Client: My target is a bacterial 1,4-dihydroxy-6-naphthoate synthase, and I have an 85-residue minibinder for it. What is the site like?

Target sequence: MEDLYCKVFINTIQSIEELTEKISVCLHLEHDKFFSIEGDYFSVDVIKNKEFDEEKSKEFPDGFLYFPYFLDIDTSDYNKSSDYKKEIKKLLVFLWEEGYQVVASCDFENELPYKGGYNQRINY

Starting binder: MLDFDPVEDAFRGRGHPPEVFAAYAEQVSSGEERRRYLAVAEELSERYLRRARRAIKRGDSDEEVLEHARIARAALDIVIDVLER

The two are predicted to dock like this:
Amino acid sequence: MEDLYCKVFINTIQSIEELTEKISVCLHLEHDKFFSIEGDYFSVDVIKNKEFDEEKSKEFPDGFLYFPYFLDIDTSDYNKSSDYKKEIKKLLVFLWEEGYQVVASCDFENELPYKGGYNQRINY
Amino acid sequence: MLDFDPVEDAFRGRGHPPEVFAAYAEQVSSGEERRRYLAVAEELSERYLRRARRAIKRGDSDEEVLEHARIARAALDIVIDVLER
Repeated sequence: MEDLYCKVFINTIQSIEELTEKISVCLHLEHDKFFSIEGDYFSVDVIKNKEFDEEKSKEFPDGFLYFPYFLDIDTSDYNKSSDYKKEIKKLLVFLWEEGYQVVASCDFENELPYKGGYNQRINY
Repeated sequence: MLDFDPVEDAFRGRGHPPEVFAAYAEQVSSGEERRRYLAVAEELSERYLRRARRAIKRGDSDEEVLEHARIARAALDIVIDVLER
């Protein structure tokens, strides 16, 4: 069975509160005090990346693993996998249009715009 | 020897069952490899605790909640086994 878990790494100096609010606006959903956003068939948690390292984050090709934040994206309904992937696509496009450096990493990244942004011009 | 690096996969958001990490733990030899392994185990435990929390909020069955909690515990048990060696 395909694993639908998705990590979305984000390089921003904004606070977790500011970033979470931006994502909530994009998704048209509220967040709680744990920076968790619940949709009908998916959830997004905004996480401070304990591996954050400013200097390593500039390295190629894996610097994105060291960005200050990642989103922990998961589905509660595997029958909605197509809609779930569409929500992730929408979120990535929104964040890139807002000027964020964003990379999605997951088993289905080849189905995402710019293959999730890994090693792509959209992020540089 | 494994054909892949489960620690790298976990950092990239790809999952493996706990027994893969147990097999990898037998190969951990350096301080940096050990640090990375511990970081992954912590992240996996937190991921599955978040899954359990979401399942509780959604009203999923106790069995579904327990499944997530057991995986979180298994990740930490592997870390403990490594540290006790």

Consultant: It spans several strands and the neighbouring loops and helices. It is rich in acidic residues, with some lysines and aromatic rings among them. The binder faces it with helix 1, the following loop and helix 3. All structures and outcomes here are computed rather than measured, with each mutation judged by a predicted interface score. Each variant is built on and compared with the reference, the best design so far.

Client: What does G15D do in the binder's loop?

Consultant: It is far superior by the score and becomes the reference. Gly15 only grazes target Asp3, whereas Asp15 makes a backbone hydrogen bond to it and rests against target Tyr5. Binder Arg14 also gains hydrogen bonds to target Ser105 and Cys106. A better seated loop seems to outweigh the cost of bringing two aspartates close together.

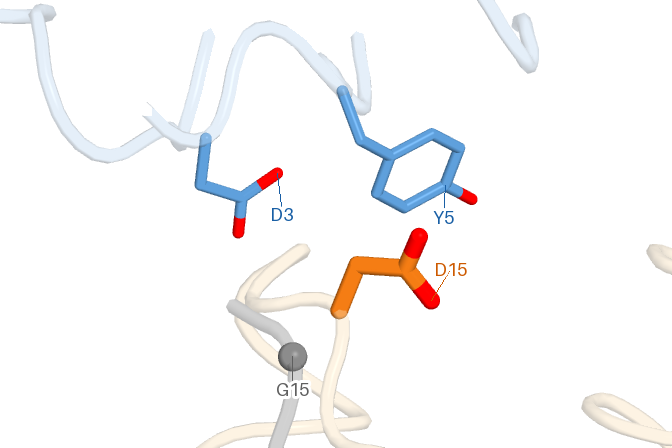
G15D with target Asp3 and Tyr5, showing the old side chain in gray, the new in orange and target residues in blue. In every panel, a dashed line is a polar contact in that particular model; only those that persist from model to model count as bonds in the text.

Client: And F11R, in helix 1?

Consultant: The score is about level, so Phe11 stays. Its ring lies against target Glu51. Arginine forms a salt bridge there and reaches target Leu65 and Tyr66, but binder Arg35 loses its own bridge to Glu51. The gains and the loss may simply cancel.

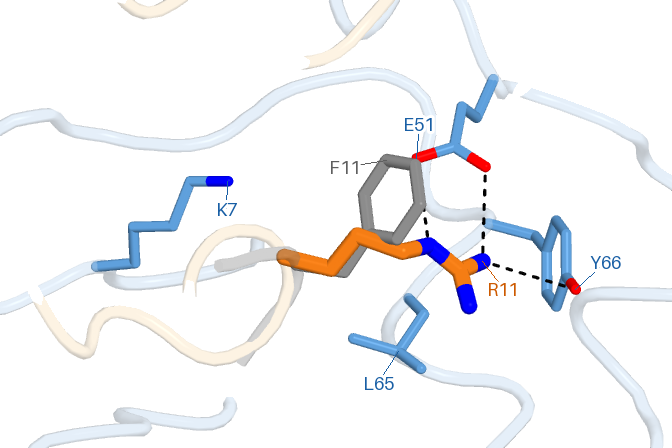
F11R with target Lys7, Glu51, Leu65 and Tyr66.

Client: What about R12E in helix 1 together with D15A?

Consultant: That variant is far inferior by the score, and it cannot be placed reliably on the target. In the reference, binder Arg12 pairs with target Asp62, which a glutamate would probably repel. Alanine also removes the helpful aspartate from the loop. With both changed, I cannot apportion the damage.

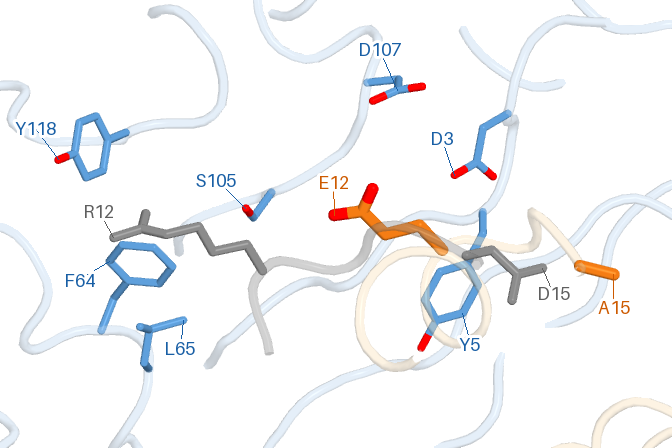
R12E and D15A overlaid on the reference pose, with target residues including Asp3, Tyr5, Leu65 and Ser105.

Client: How does A10I fare, also in helix 1?

Consultant: It comes out inferior. Ala10 makes a backbone hydrogen bond to target Lys7, while isoleucine hardly reaches that residue. Its branching close to the backbone may disturb the helix enough to lose the bond.

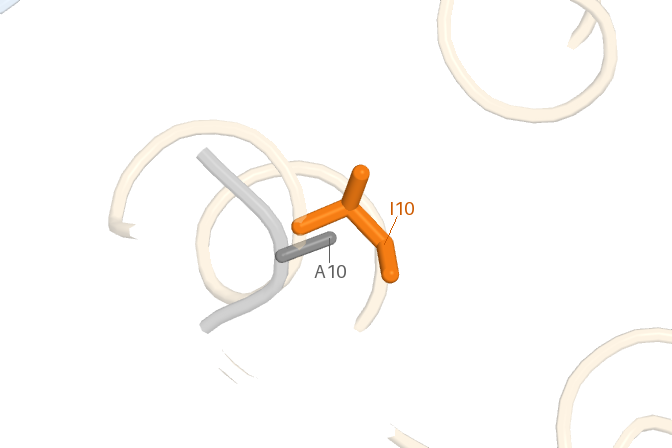
A10I in the binder's first helix.

Client: R35K keeps the charge in helix 3. What happens?

Consultant: By the score, lysine is inferior. Arg35 forms a salt bridge with target Glu51, but Lys35 finds no lasting partner, and binder Arg14 loses its hydrogen bond to target Ser105. Arginine's longer reach may matter here as well as its charge.

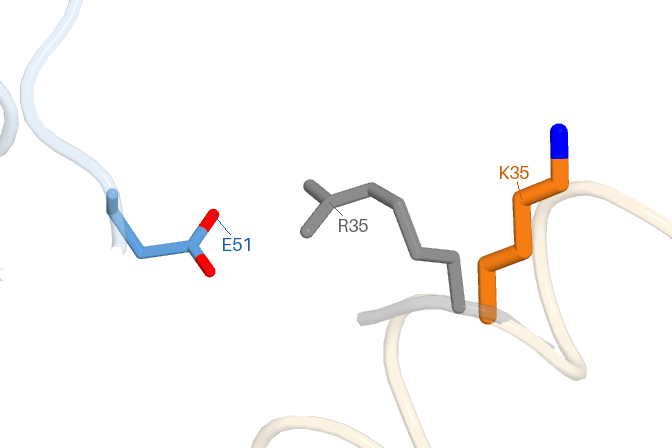
R35K with target Glu51.

Client: And E43S, further along that helix?

Consultant: This is also inferior to the reference. Glu43 pairs with target Lys7, and the short, neutral serine keeps no stable contact. The backbone hydrogen bonds from binder Ala10 to target Lys7 and from binder Asp15 to target Asp3 go too, suggesting that this salt bridge helps position helix 1 and the loop.

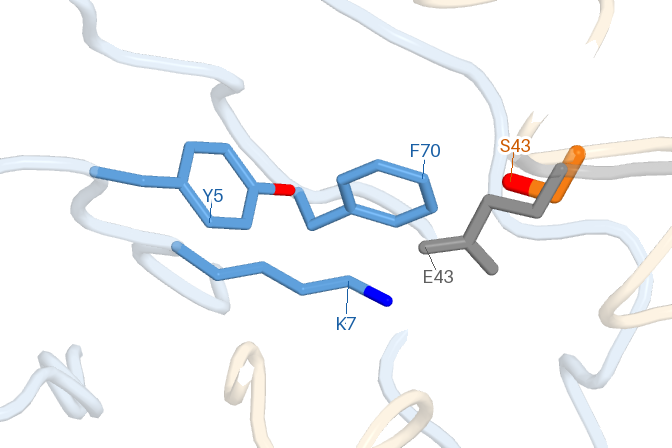
E43S with target Tyr5, Lys7 and Phe70.

Client: What does R47V do, one turn later?

Consultant: It scores as far inferior, with no dependable bound arrangement. Arg47 lies against target Tyr5 and hydrogen bonds to it, although it is near the like charge of target Lys7. Valine would remove that repulsion, but it is probably too short for the packing, and its side chain cannot hydrogen bond.

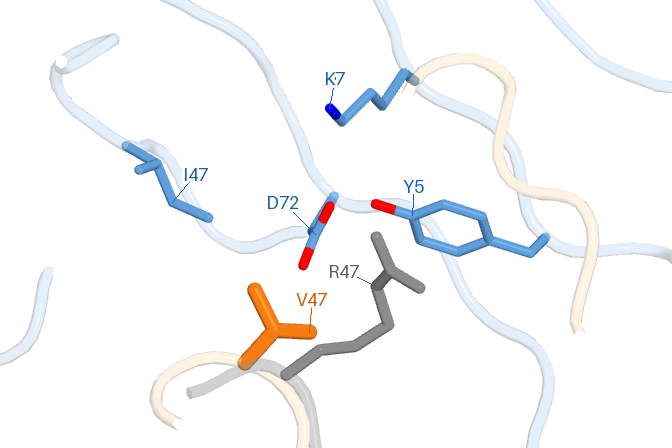
R47V overlaid on the reference pose, with target Tyr5, Lys7, Ile47 and Asp72.

Client: Back in helix 1, how about E8I?

Consultant: The score makes it far inferior, and the binder's placement becomes uncertain. The contacts do not explain this: Glu8 merely sits near target Asp62, a like charge whose removal might have seemed helpful.

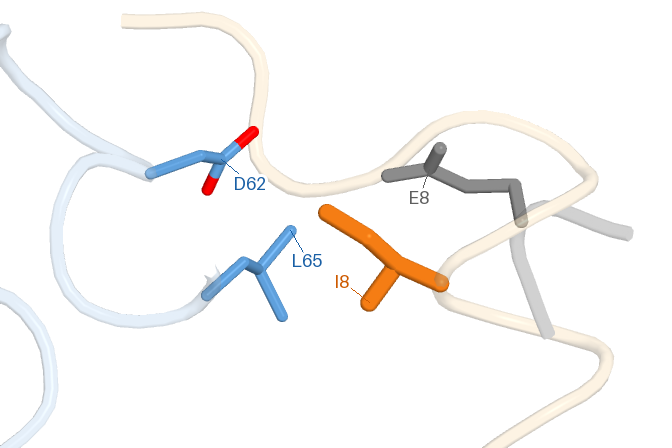
E8I overlaid on the reference pose, with target Asp62 and Leu65.

Client: What about A10L?

Consultant: Leucine is far inferior to alanine by the score. No trustworthy complex emerges, so I cannot say what becomes of the backbone hydrogen bond to target Lys7. Leucine generally suits helices, so helix distortion is an unlikely common explanation for it and isoleucine. Branched aliphatic shapes may just fit this spot poorly.

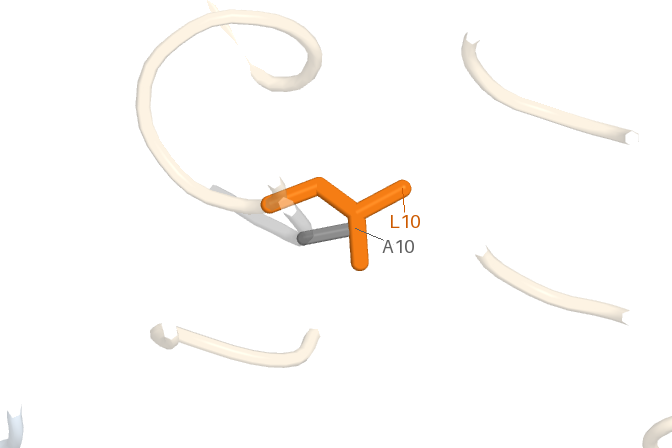
A10L in the binder's first helix.

Client: And R12Q on its own?

Consultant: It is far inferior, leaving the docking unresolved. Arg12 bridges to target Asp62, leans on Leu65 and makes a backbone hydrogen bond to Ser105. Glutamine is polar but shorter and uncharged, so it would forfeit the salt bridge and perhaps the packing. The position is sensitive even without a charge reversal.

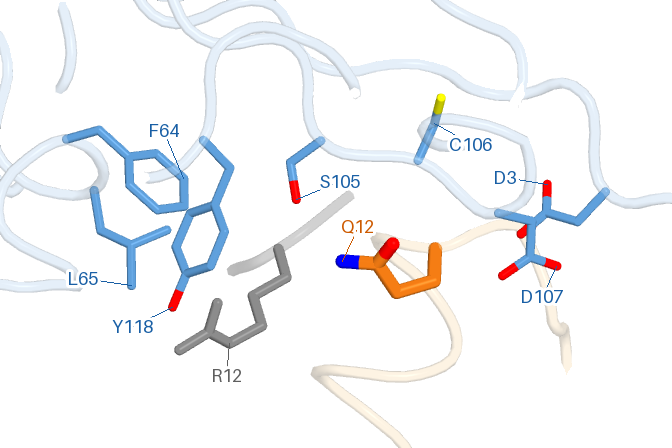
R12Q overlaid on the reference pose, with target residues including Phe64, Leu65 and Ser105.

Client: What happens with R53E in helix 3?

Consultant: The reversal is inferior by the score. Arg53 only brushes target Phe34, Ser36 and Asp45, and glutamate holds no contact. Binder Arg58 also loses its bridge to target Glu38, while binder Ala10 and Asp15 lose their backbone hydrogen bonds. Negative charge facing this acidic surface may shift the whole binder.

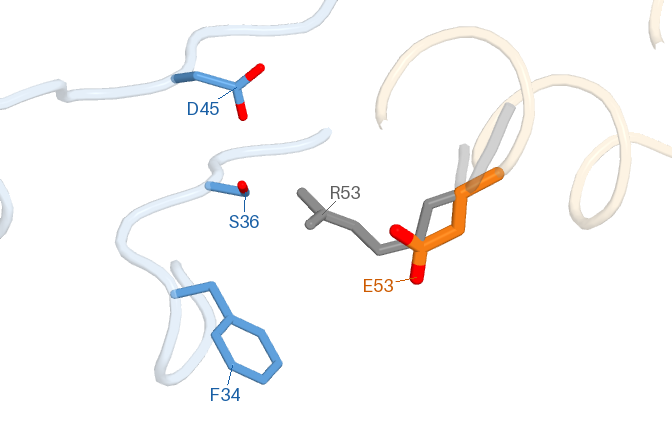
R53E with target Phe34, Ser36 and Asp45.

Client: And R14L in the loop, combined with E43Q?

Consultant: Together they are far inferior, and no convincing placement is predicted. Binder Arg14 hydrogen bonds to target Ser105 and Cys106 and forms salt bridges with Asp107 and Glu109, none of which a leucine side chain can do. Gln43 gives up the charge that pairs with target Lys7. Either loss, or both, could be responsible.

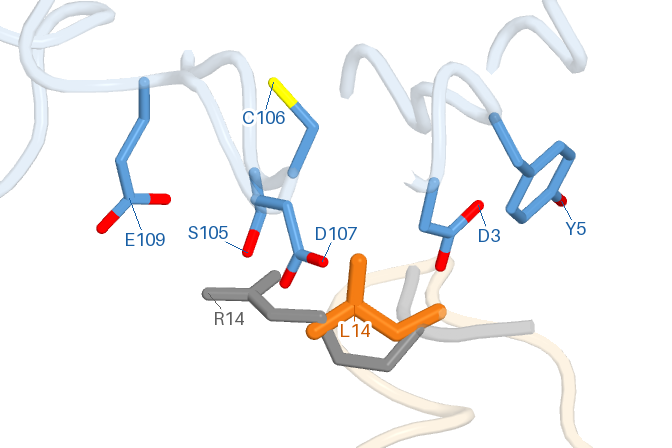
R14L overlaid on the reference pose, with target residues including Ser105, Cys106, Asp107 and Glu109.

Client: How does A10Y fare?

Consultant: Tyrosine is far superior by the score, and it joins G15D in the reference. It keeps alanine's backbone hydrogen bond to target Lys7 and adds packing against target Tyr5. Binder Glu43 now touches target Phe70, and binder Arg47 pairs with target Asp74. The like-charge contact between binder Glu8 and target Asp62 disappears, as do binder Phe11's backbone bond to Lys7 and binder Arg14's bridge to Asp107. Given the isoleucine and leucine results, I infer that a flat aromatic side chain suits Tyr5 in a way that aliphatic bulk does not.

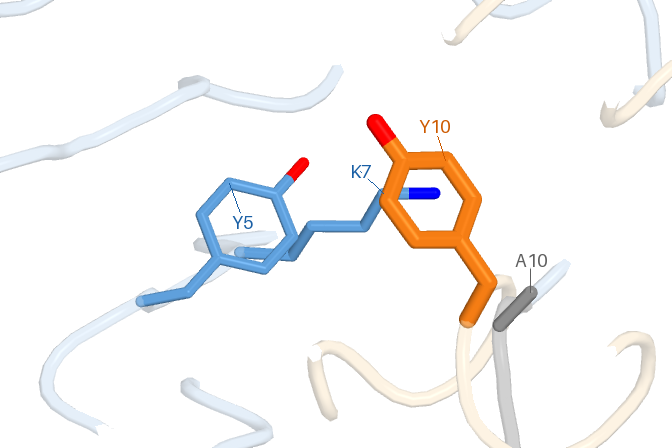
A10Y with target Tyr5 and Lys7.

Client: On that reference, what does R12K do?

Consultant: It ranks far inferior, without a reliable pose. Arg12 still engages target Asp62, Leu65 and Ser105 in the reference. Lysine preserves the charge, so this result and R12Q together suggest that the site needs arginine's reach and its flat guanidinium group, which can donate hydrogen bonds in several directions.

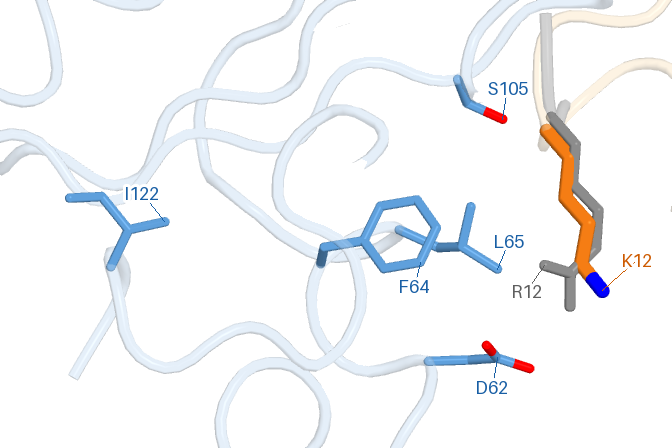
R12K with target Asp62, Phe64, Leu65, Ser105 and Ile122.

Client: What about Y10L with R54A in helix 3?

Consultant: By the score the pair is far inferior, and its position on the target is unclear. Leucine removes the ring that meets target Tyr5. Alanine removes Arg54's salt bridge to target Asp45, hydrogen bond to Ser43 and packing against Glu38. Leu10 already fares badly alone, so this variant cannot tell us how much Arg54 matters.

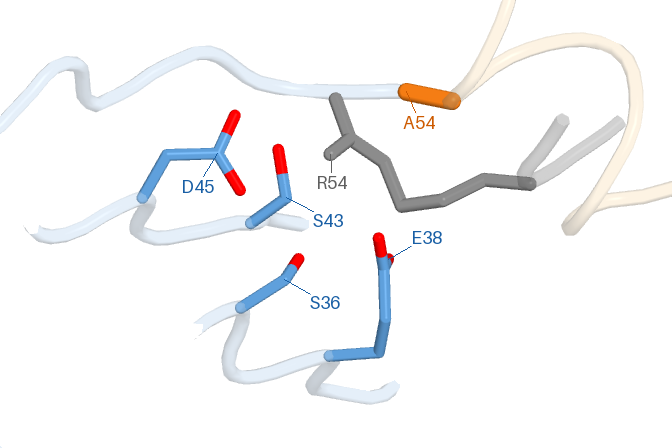
R54A with target Ser36, Glu38, Ser43 and Asp45.

Client: And Y37F with R51K, both in helix 3?

Consultant: This variant is superior by the score, so both mutations are kept. Neither tyrosine nor phenylalanine at binder position 37 has a persistent target contact, and Lys51 bridges to target Asp74 just as Arg51 does. The contacts leave the gain unexplained, and neither mutation can be credited alone.

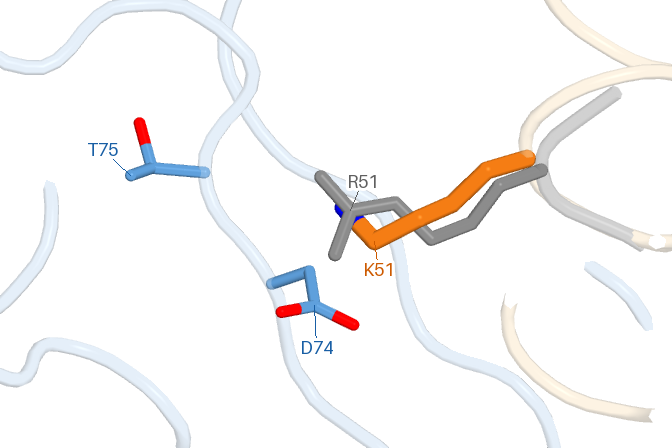
R51K with target Asp74 and Thr75.

Client: Which design is best overall?

Consultant: The one carrying A10Y, G15D, Y37F and R51K. It is far superior to the start by the score and its interface is predicted with confidence, though whether it really binds is unknown.

Its sequence: MLDFDPVEDYFRGRDHPPEVFAAYAEQVSSGEERRRFLAVAEELSERYLRKARRAIKRGDSDEEVLEHARIARAALDIVIDVLER

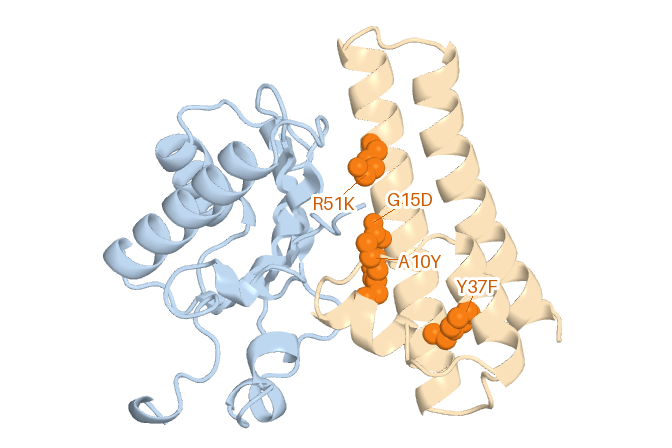
The whole final complex, with the target pale blue, the binder pale orange and side chains that differ from the start as orange spheres.

Client: So what does this target want from a binder?

Consultant: In helix 1 and the loop, the predictions favor Tyr10 and Asp15, both against target Tyr5. They favor arginine specifically at binder position 12, by target Asp62 and Leu65. Binder Arg14 ties the loop to target Ser105, Cys106 and Glu109, although no variant isolates its contribution.

Along helix 3, they favor long, charged side chains that complement the target: Arg35 for target Glu51, Glu43 for target Lys7, and Arg47 for target Tyr5 and Asp74. In the modelled complex, binder Glu42 and Glu46 also pair with target Lys50, while binder Arg50, Lys51, Arg53, Arg54 and Arg58 cover the target's acidic patch of Asp32, Glu38, Asp45, Asp72 and Asp74.

On the binder, the predictions argue against isoleucine or leucine at position 10, lysine at 12 or 35, glutamine at 12, short neutral side chains at 43 or 47, and negative charge at 53. They also favor keeping Glu8 over isoleucine, even though it has no obvious partner on the target.